# A nanobody against a ParB/Sulfiredoxin domain-containing protein

The starting design was a 121-residue nanobody set against a ParB/Sulfiredoxin domain-containing protein from Pseudomonadota.

Target sequence: MRFRFPLLPAEFEIPDAWWSDAGMNAFCARTPAYRSALGAIAVPLREIEPPFRNPEAMRDWHGFDRERLVRILNGIAADTVIAPVPVSTLARTGFPESPFRYRIRDGLHRFYASVAAGFECLPVVIE

Starting nanobody: DVQLVESGGGLVQPGGSLRLSCAASGFIFSIDAQGWFRQAPGKEREFIGSILVDLGVTFYAVSEKGRFTISRDNSKNTLYLQMNSLRPEDTAVYYCAARVYLSPSRIVLYWGQGTLVTVSS

The predicted pose of the binder on its target:
């Protein structure tokens, strides 16, 4: 399946079998973000720089780890509590002139799963 | 050993076009993003634009919107800058930069040596 980023001219894919295995076929986002822990704040996905999917580090498919992605998607479909994503402000990244305010420190699969699920926001903690 | 090597600089007439290249080699860690900068004599270094390597999405400084285009050939690990409608004020040394993750929390910029572009009659 192909998915688009908010306000970016880019797409990414998740294999159809992975989407089905996660129970996402009938899923429709009803909240701005996945359910998360107390203390998390919801940040618009369009304000977060998409993390690099390194295919050399995560080899299952285009920089994804199948087990992690399917587990996160299954948690979204079942409306379970999923940990918030640690982010930092983009001013610490060294490249100016970006529409993004935040950079993900860890949580590549939670970010891409949230975009694919059709959420508007991501639960984060700012570090 | 890590290298960024710019090429394609030279003398060009006003209104002309030029394509700069930046070949990356020797990187142990994957390049996350790349960018172009320039520095005119007696001025501070100026951001031109950048690209997210994974997605191919580009961003430009407001001042350069419309004349310059950034692209990347991921198979050749080479970044490009297409410059059109060149003006004398575009005369500068043009630098390529690469953003690299050394760890999940540590990001480092690497710089090329620069290539000179001169726009003159």
């Amino acid at each position: 399946m192909r998915f688009r980023f908010p306000l970016l001219p880019a797409e990414f894919e998740i294999p159809d079998a992975w989407w089905s295995d996660a129970g996402m076929n009938a899923f429709c986002a009803r909240t701005p973000a996945y359910r998360s822990a107390l203390g998390a704040i919801a940040v618009p996905l369009r304000e977060i720089e998409p993390p690099f999917r390194n295919p050399e580090a995560m080899r299952d498919w285009h920089g994804f780890d199948r087990e992690r992605l399917v587990r996160i998607l299954n948690g979204i479909a079942a409306d379970t509590v999923i940990a918030p994503v640690p982010v930092s402000t983009l001013a610490r990244t060294g490249f100016p002139e970006s529409p993004f305010r935040y950079r993900i420190r860890d949580g590549l699969h939670r970010f891409y799963a949230s975009v694919a699920a059709g959420f508007e926001c991501l639960p984060v903690v700012i570090e | 050993d890590v290298q960024l090597v710019e090429s394609g600089g030279g003398l060009v007439q006003p209104g002309g076009s030029l394509r700069l290249s930046c070949a990356a080699s020797g990187f142990i860690f994957s390049i996350d993003a790349q960018g172009w900068f320039r520095q005119a004599p007696g001025k501070e270094r100026e951001f031109i634009g950048s690209i997210l390597v994974d997605l191919g999405v580009t961003f430009y400084a407001v001042s350069e919107k419309g004349r310059f285009t950034i692209s990347r050939d991921n198979s050749k690990n080479t970044l490009y800058l297409q410059m059109n409608s060149l003006r004398p004020e575009d005369t500068a040394v043009y630098y390529c930069a690469a953003r690299v993750y050394l760890s999940p929390s540590r990001i480092v910029l690497y710089w090329g040596q620069g290539t000179l572009v001169t726009v003159s009659s």

Nothing was tested at the bench: all structures and effects on binding were computed. Numbering runs sequentially along each chain and follows no antibody convention.

The nanobody met a surface made mostly of loops, using its framework and all three complementarity-determining regions (CDRs). Binder Ala33, Phe37, Arg99 and Leu109 gathered around target Phe95. Binder Asp32, Asp54 and Arg99 formed salt bridges with target Arg103, Arg53 and Glu49, respectively. Each round edited the running best, initially this design.

## Round 1: leucine 55 to phenylalanine

Binder Leu55, in CDR2, rested against target Phe5 and Pro50. It was changed to phenylalanine, and the predicted outcome was a steep decline in binding. The variant could not be placed reliably, so its contacts were unknown. A rigid ring may have been too large for the space leucine filled.

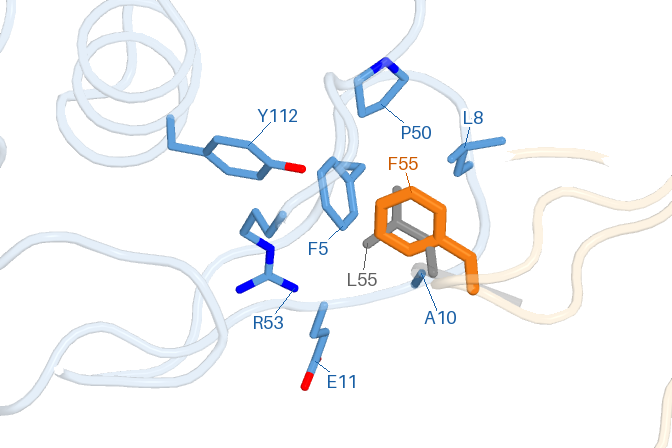
Leucine 55 to phenylalanine near target Phe5 and Pro50, with the old side chain gray, the new one orange and target residues blue. The close-ups each come from a single predicted structure, whose polar contacts are dashed; the discussion ignores those that don't recur across predictions.

## Round 2: phenylalanine 59 to tyrosine

Binder Phe59, in CDR2, lay against target Leu8, Pro99 and Phe100. With tyrosine there, the binder was expected to bind far less tightly. No dependable complex emerged. Tyrosine adds only a hydroxyl, which may have been costly to bury among nonpolar neighbors.

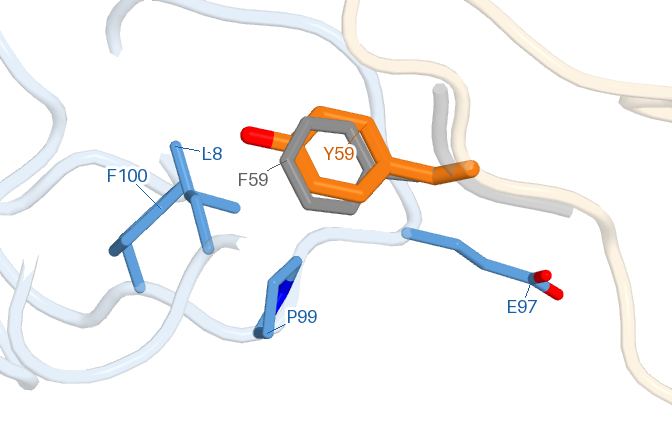
Phenylalanine 59 to tyrosine beside target Leu8, Pro99 and Phe100.

## Round 3: arginine 99 to serine

Binder Arg99, in CDR3, paired with target Glu49 and leaned on target Phe95, close to the like charge of target Arg103. Modeling suggested that serine greatly loosened binding relative to the running best. Its placement was uncertain, but so short and neutral a side chain would presumably surrender both salt bridge and packing.

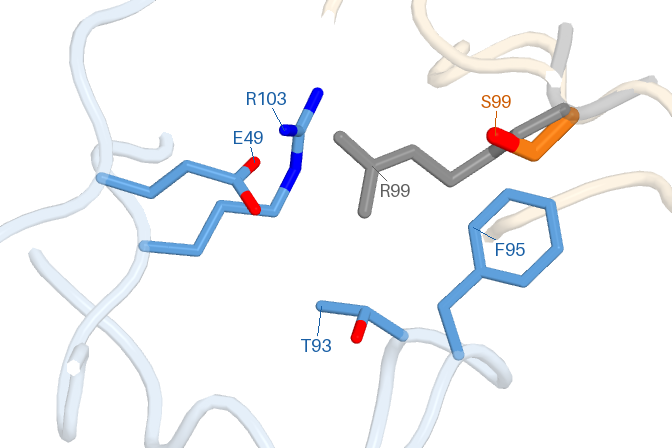
Arginine 99 to serine, overlaid on the earlier pose, with target Glu49, Phe95 and Arg103.

## Round 4: arginine 99 to tryptophan

Tryptophan next replaced the same arginine beside target Glu49 and Phe95. This made for a much worse predicted binder, with no well-defined position on the target. Bulk and an aromatic face apparently could not stand in for a flexible, charged side chain.

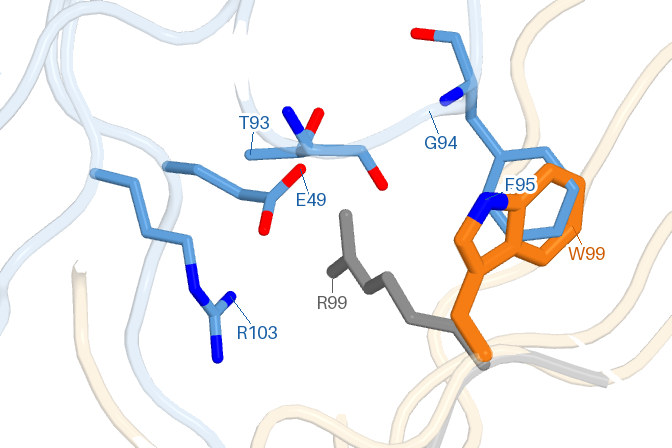
Arginine 99 to tryptophan, overlaid on the earlier pose, with target Glu49, Gly94 and Phe95.

## Round 5: leucine 52 to alanine

Binder Leu52, in CDR2, touched target Glu49 and was trimmed to alanine. The computed outcome was a large decline in binding. The arrangement of the chains was left in doubt, though a methyl group may simply have fallen short of the target.

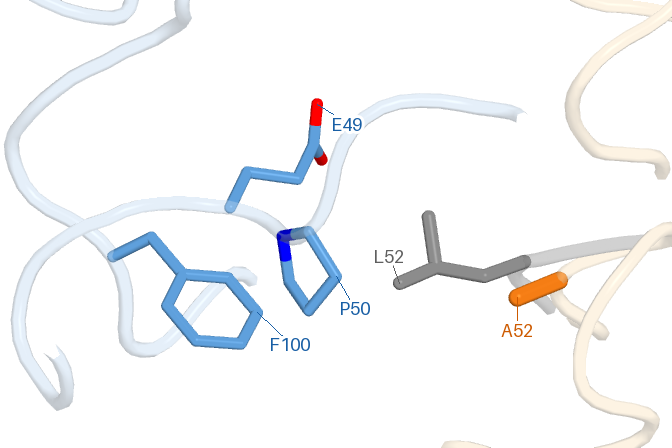
Leucine 52 to alanine near target Glu49, Pro50 and Phe100.

## Round 6: arginine 99 to lysine

Lysine at binder position 99 retained the positive charge that had faced target Glu49. With this edit, the binder was expected to hold far less tightly, and no trustworthy pose was found. Charge alone seemed insufficient: arginine's longer reach and flat guanidinium group may have served target Glu49 and Phe95 together.

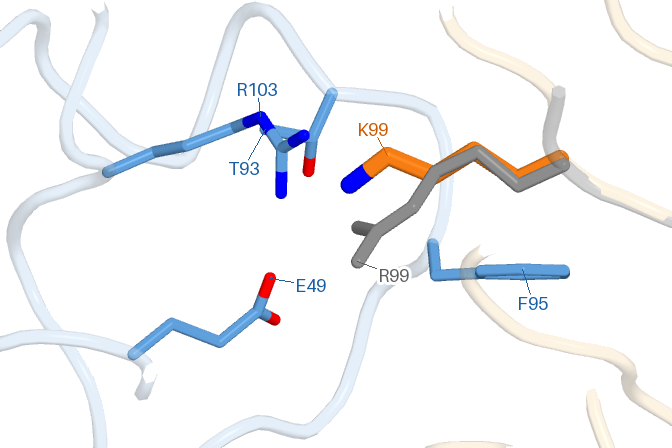
Arginine 99 to lysine, overlaid on the earlier pose, with target Glu49, Phe95 and Arg103.

## Round 7: aspartate 54 to tyrosine

Binder Asp54, in CDR2, contacted target Phe52 and Arg53, forming a salt bridge with the latter and a hydrogen bond to its backbone. The modeled complex suggested that tyrosine loosened binding. Only the contact with target Phe52 survived, so losing the polar links probably explained the decline.

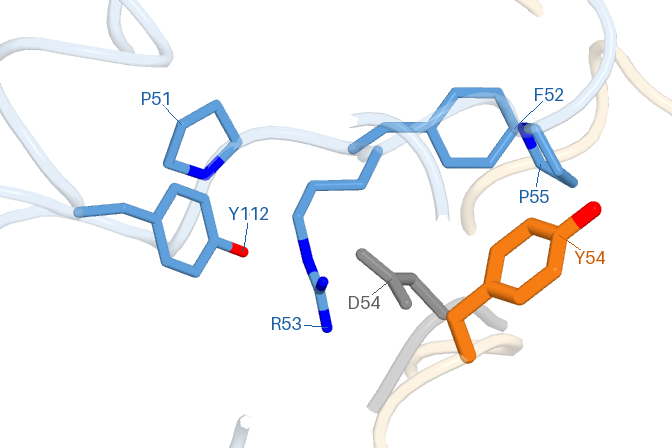
Aspartate 54 to tyrosine beside target Phe52 and Arg53.

## Round 8: aspartate 54 to leucine

Leucine, similarly branched but nonpolar, took that aspartate's place against target Phe52 and Arg53. It made for a far worse binder in the prediction, with no reliable placement. Like tyrosine, it lacked the carboxylate this site appeared to favor. The starting design remained the running best.

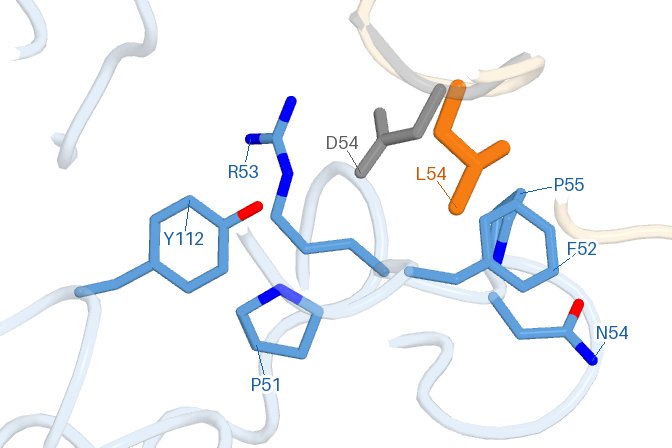
Aspartate 54 to leucine, overlaid on the earlier pose, with target Phe52, Arg53 and Asn54.

## Round 9: serine 30 to tyrosine

Binder Ser30, in CDR1, sat against target Phe52 and was changed to tyrosine. The predicted outcome was an improvement, and the edit was carried forward. The new ring only grazed target Phe52 and Asn54, but the backbone of binder Phe29 gained a hydrogen bond to target Asn54. The benefit may therefore have come indirectly, through the way the loop settled.

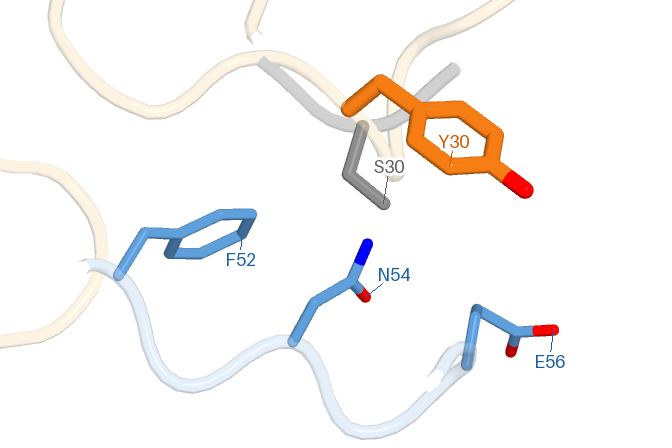
Serine 30 to tyrosine near target Phe52, Asn54 and Glu56.

## Round 10: arginine 99 to lysine, alongside Tyr30

In the new running best, binder Arg99 still engaged target Glu49 and Phe95. With lysine substituted, binding was again expected to be much weaker, and the complex was again uncertain. The apparent need for arginine had outlasted the CDR1 edit.

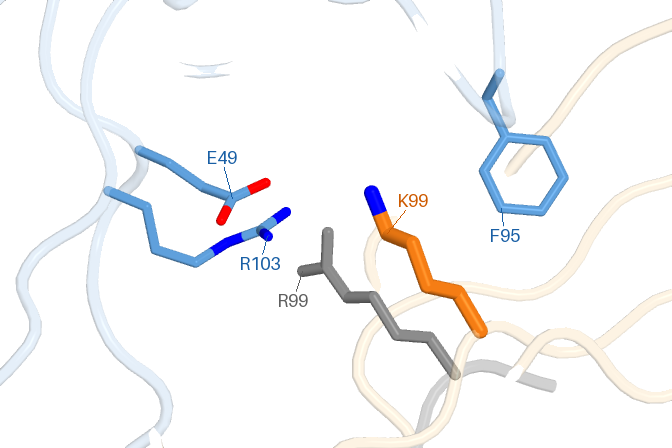
Arginine 99 to lysine among target Glu49, Phe95 and Arg103.

## Round 11: leucine 52 to arginine

Binder Leu52 now only brushed target Glu49, Pro50 and Phe100. The modeled complex suggested that arginine tightened binding, and this variant became the running best. Binder Arg52 donated a hydrogen bond to the backbone of target Pro50. Reach and a polar tip, both absent from alanine, probably helped, although no salt bridge to target Glu49 appeared.

Elsewhere, binder Val57 and Tyr101 gained contacts with target Pro9 and Phe52, respectively, and binder Asp32 no longer sat near the like-charged target Glu49. Binder Asp54 lost its packing and hydrogen bond with target Arg53.

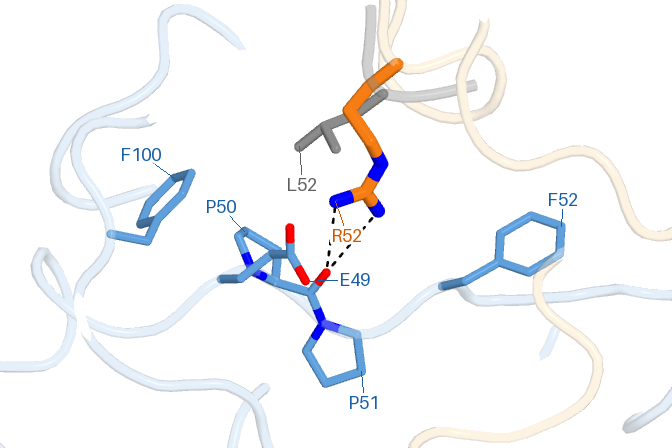
Leucine 52 to arginine near target Glu49, Pro50 and Phe100.

## Round 12: serine 50 to arginine

Binder Ser50, in CDR2, adjoined target Phe95. Arginine here made for a better predicted binder and joined Tyr30 and Arg52 in the running best. It kept the contact with target Phe95 and added a hydrogen bond to the backbone of target Pro96, plausibly because it could reach farther than serine.

Binder Val62 also met target Glu97, through packing and a hydrogen bond from its own backbone. Binder Asp54 regained its bond to the backbone of target Arg53, while binder Phe47 lost contact with target Phe95.

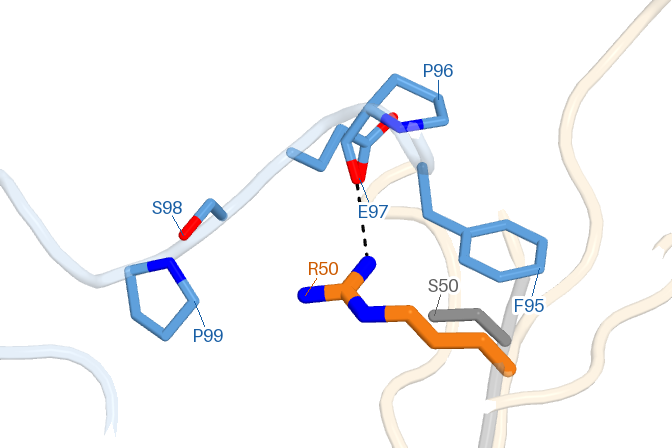
Serine 50 to arginine beside target Phe95, Pro96 and Glu97.

## Round 13: alanine 97 to arginine

Binder Ala97, in CDR3, lay against target Phe95 and was changed to arginine. The computed outcome was a sharp decline in binding, with no credible docking arrangement. There was probably little room for a long, charged side chain so close to the target's ring.

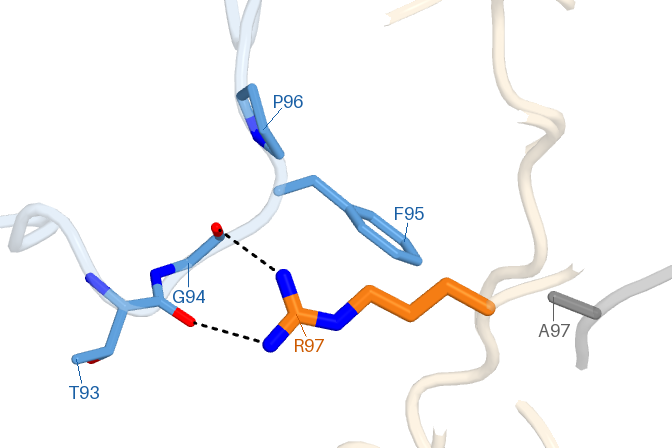
Alanine 97 to arginine near target Gly94, Phe95 and Pro96.

## Round 14: alanine 33 to valine

Binder Ala33, in CDR1, also bordered target Phe95. With valine, the binder was expected to bind much less tightly. Valine touched both target Phe95 and Pro96, but the nanobody shifted: binder Phe29 lost its links to target Asn54 and Glu56, and binder Phe47 parted from target Pro96. A little extra bulk seemed to have pried other contacts apart.

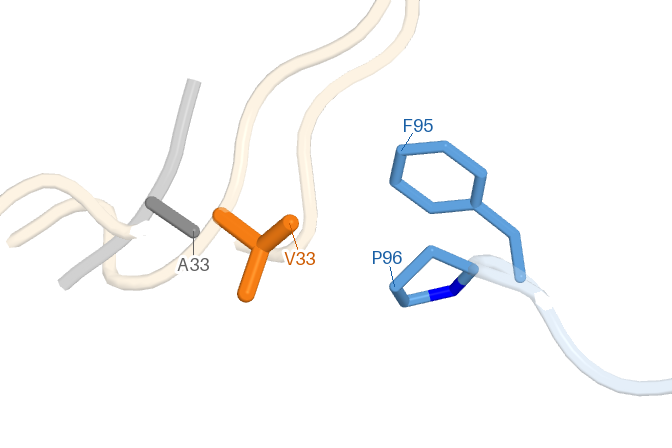
Alanine 33 to valine beside target Phe95 and Pro96.

## Round 15: glycine 35 to threonine

Binder Gly35, in CDR1, made only glancing contact with target Phe95. Modeling suggested that threonine greatly loosened binding, and left the pose unresolved. Its branched side chain may have taken space that the target's ring needed.

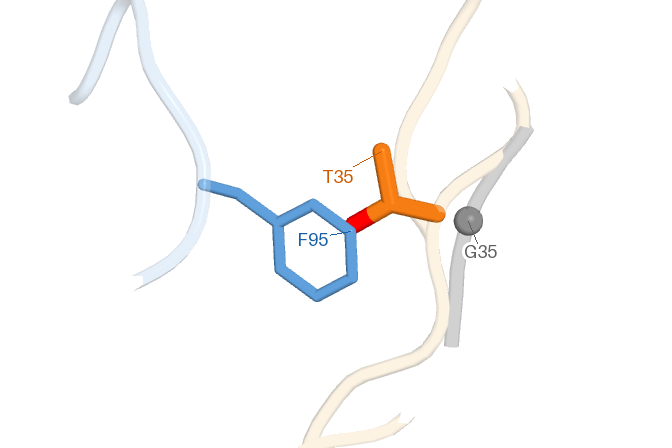
Glycine 35 to threonine, overlaid on the earlier pose, with target Phe95.

## Round 16: tyrosine 101 to asparagine

Binder Tyr101, in CDR3, rested on target Phe52. Asparagine made for an essentially unchanged binder in the prediction, so the running best kept tyrosine. The smaller residue scarcely reached target Phe52, but binder Phe47 regained target Phe95, and the backbone of binder Pro104 accepted a hydrogen bond from target Arg103. These gains may have offset the lost packing.

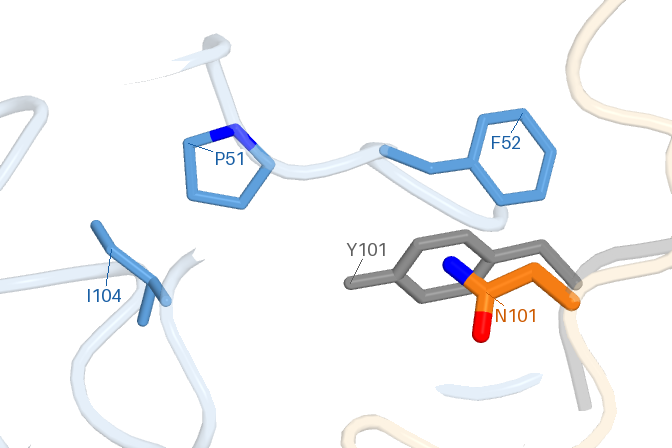
Tyrosine 101 to asparagine near target Pro51, Phe52 and Ile104.

## The final design and what the target favored

The best design combined serine 30 to tyrosine, leucine 52 to arginine and serine 50 to arginine. It was predicted to bind far better than the start, through a confidently modeled interface.

Final nanobody: DVQLVESGGGLVQPGGSLRLSCAASGFIFYIDAQGWFRQAPGKEREFIGRIRVDLGVTFYAVSEKGRFTISRDNSKNTLYLQMNSLRPEDTAVYYCAARVYLSPSRIVLYWGQGTLVTVSS

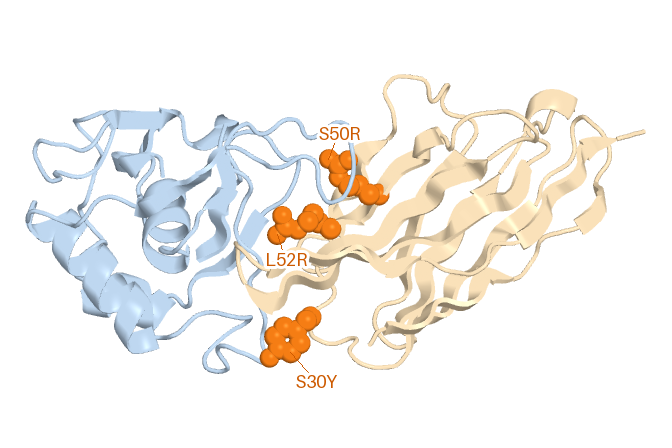
The final complex, with the target pale blue, the binder pale orange and the side chains that differ from the start as orange spheres.

The predictions favored a close enclosure around target Phe95, with binder Phe37, Arg50, Arg99 and Leu109 supplying surface and the small Ala33, Gly35 and Ala97 apparently leaving room. They favored arginine specifically at binder position 99, opposite target Glu49. They also favored hydrogen bonds to the target's loop backbone, from binder Arg50, Arg52 and Asp54 to target Pro96, Pro50 and Arg53, respectively. Nonpolar binder Leu55 and Phe59 suited the patch containing target Phe5, Leu8 and Pro99. Tyrosine was preferred to serine at binder position 30, while position 101 tolerated asparagine.

On these predictions, the binder edits to avoid were enlarging positions 33, 35 or 97, replacing Arg99 or Asp54, shortening position 52, and adding a ring at 55 or a hydroxyl at 59.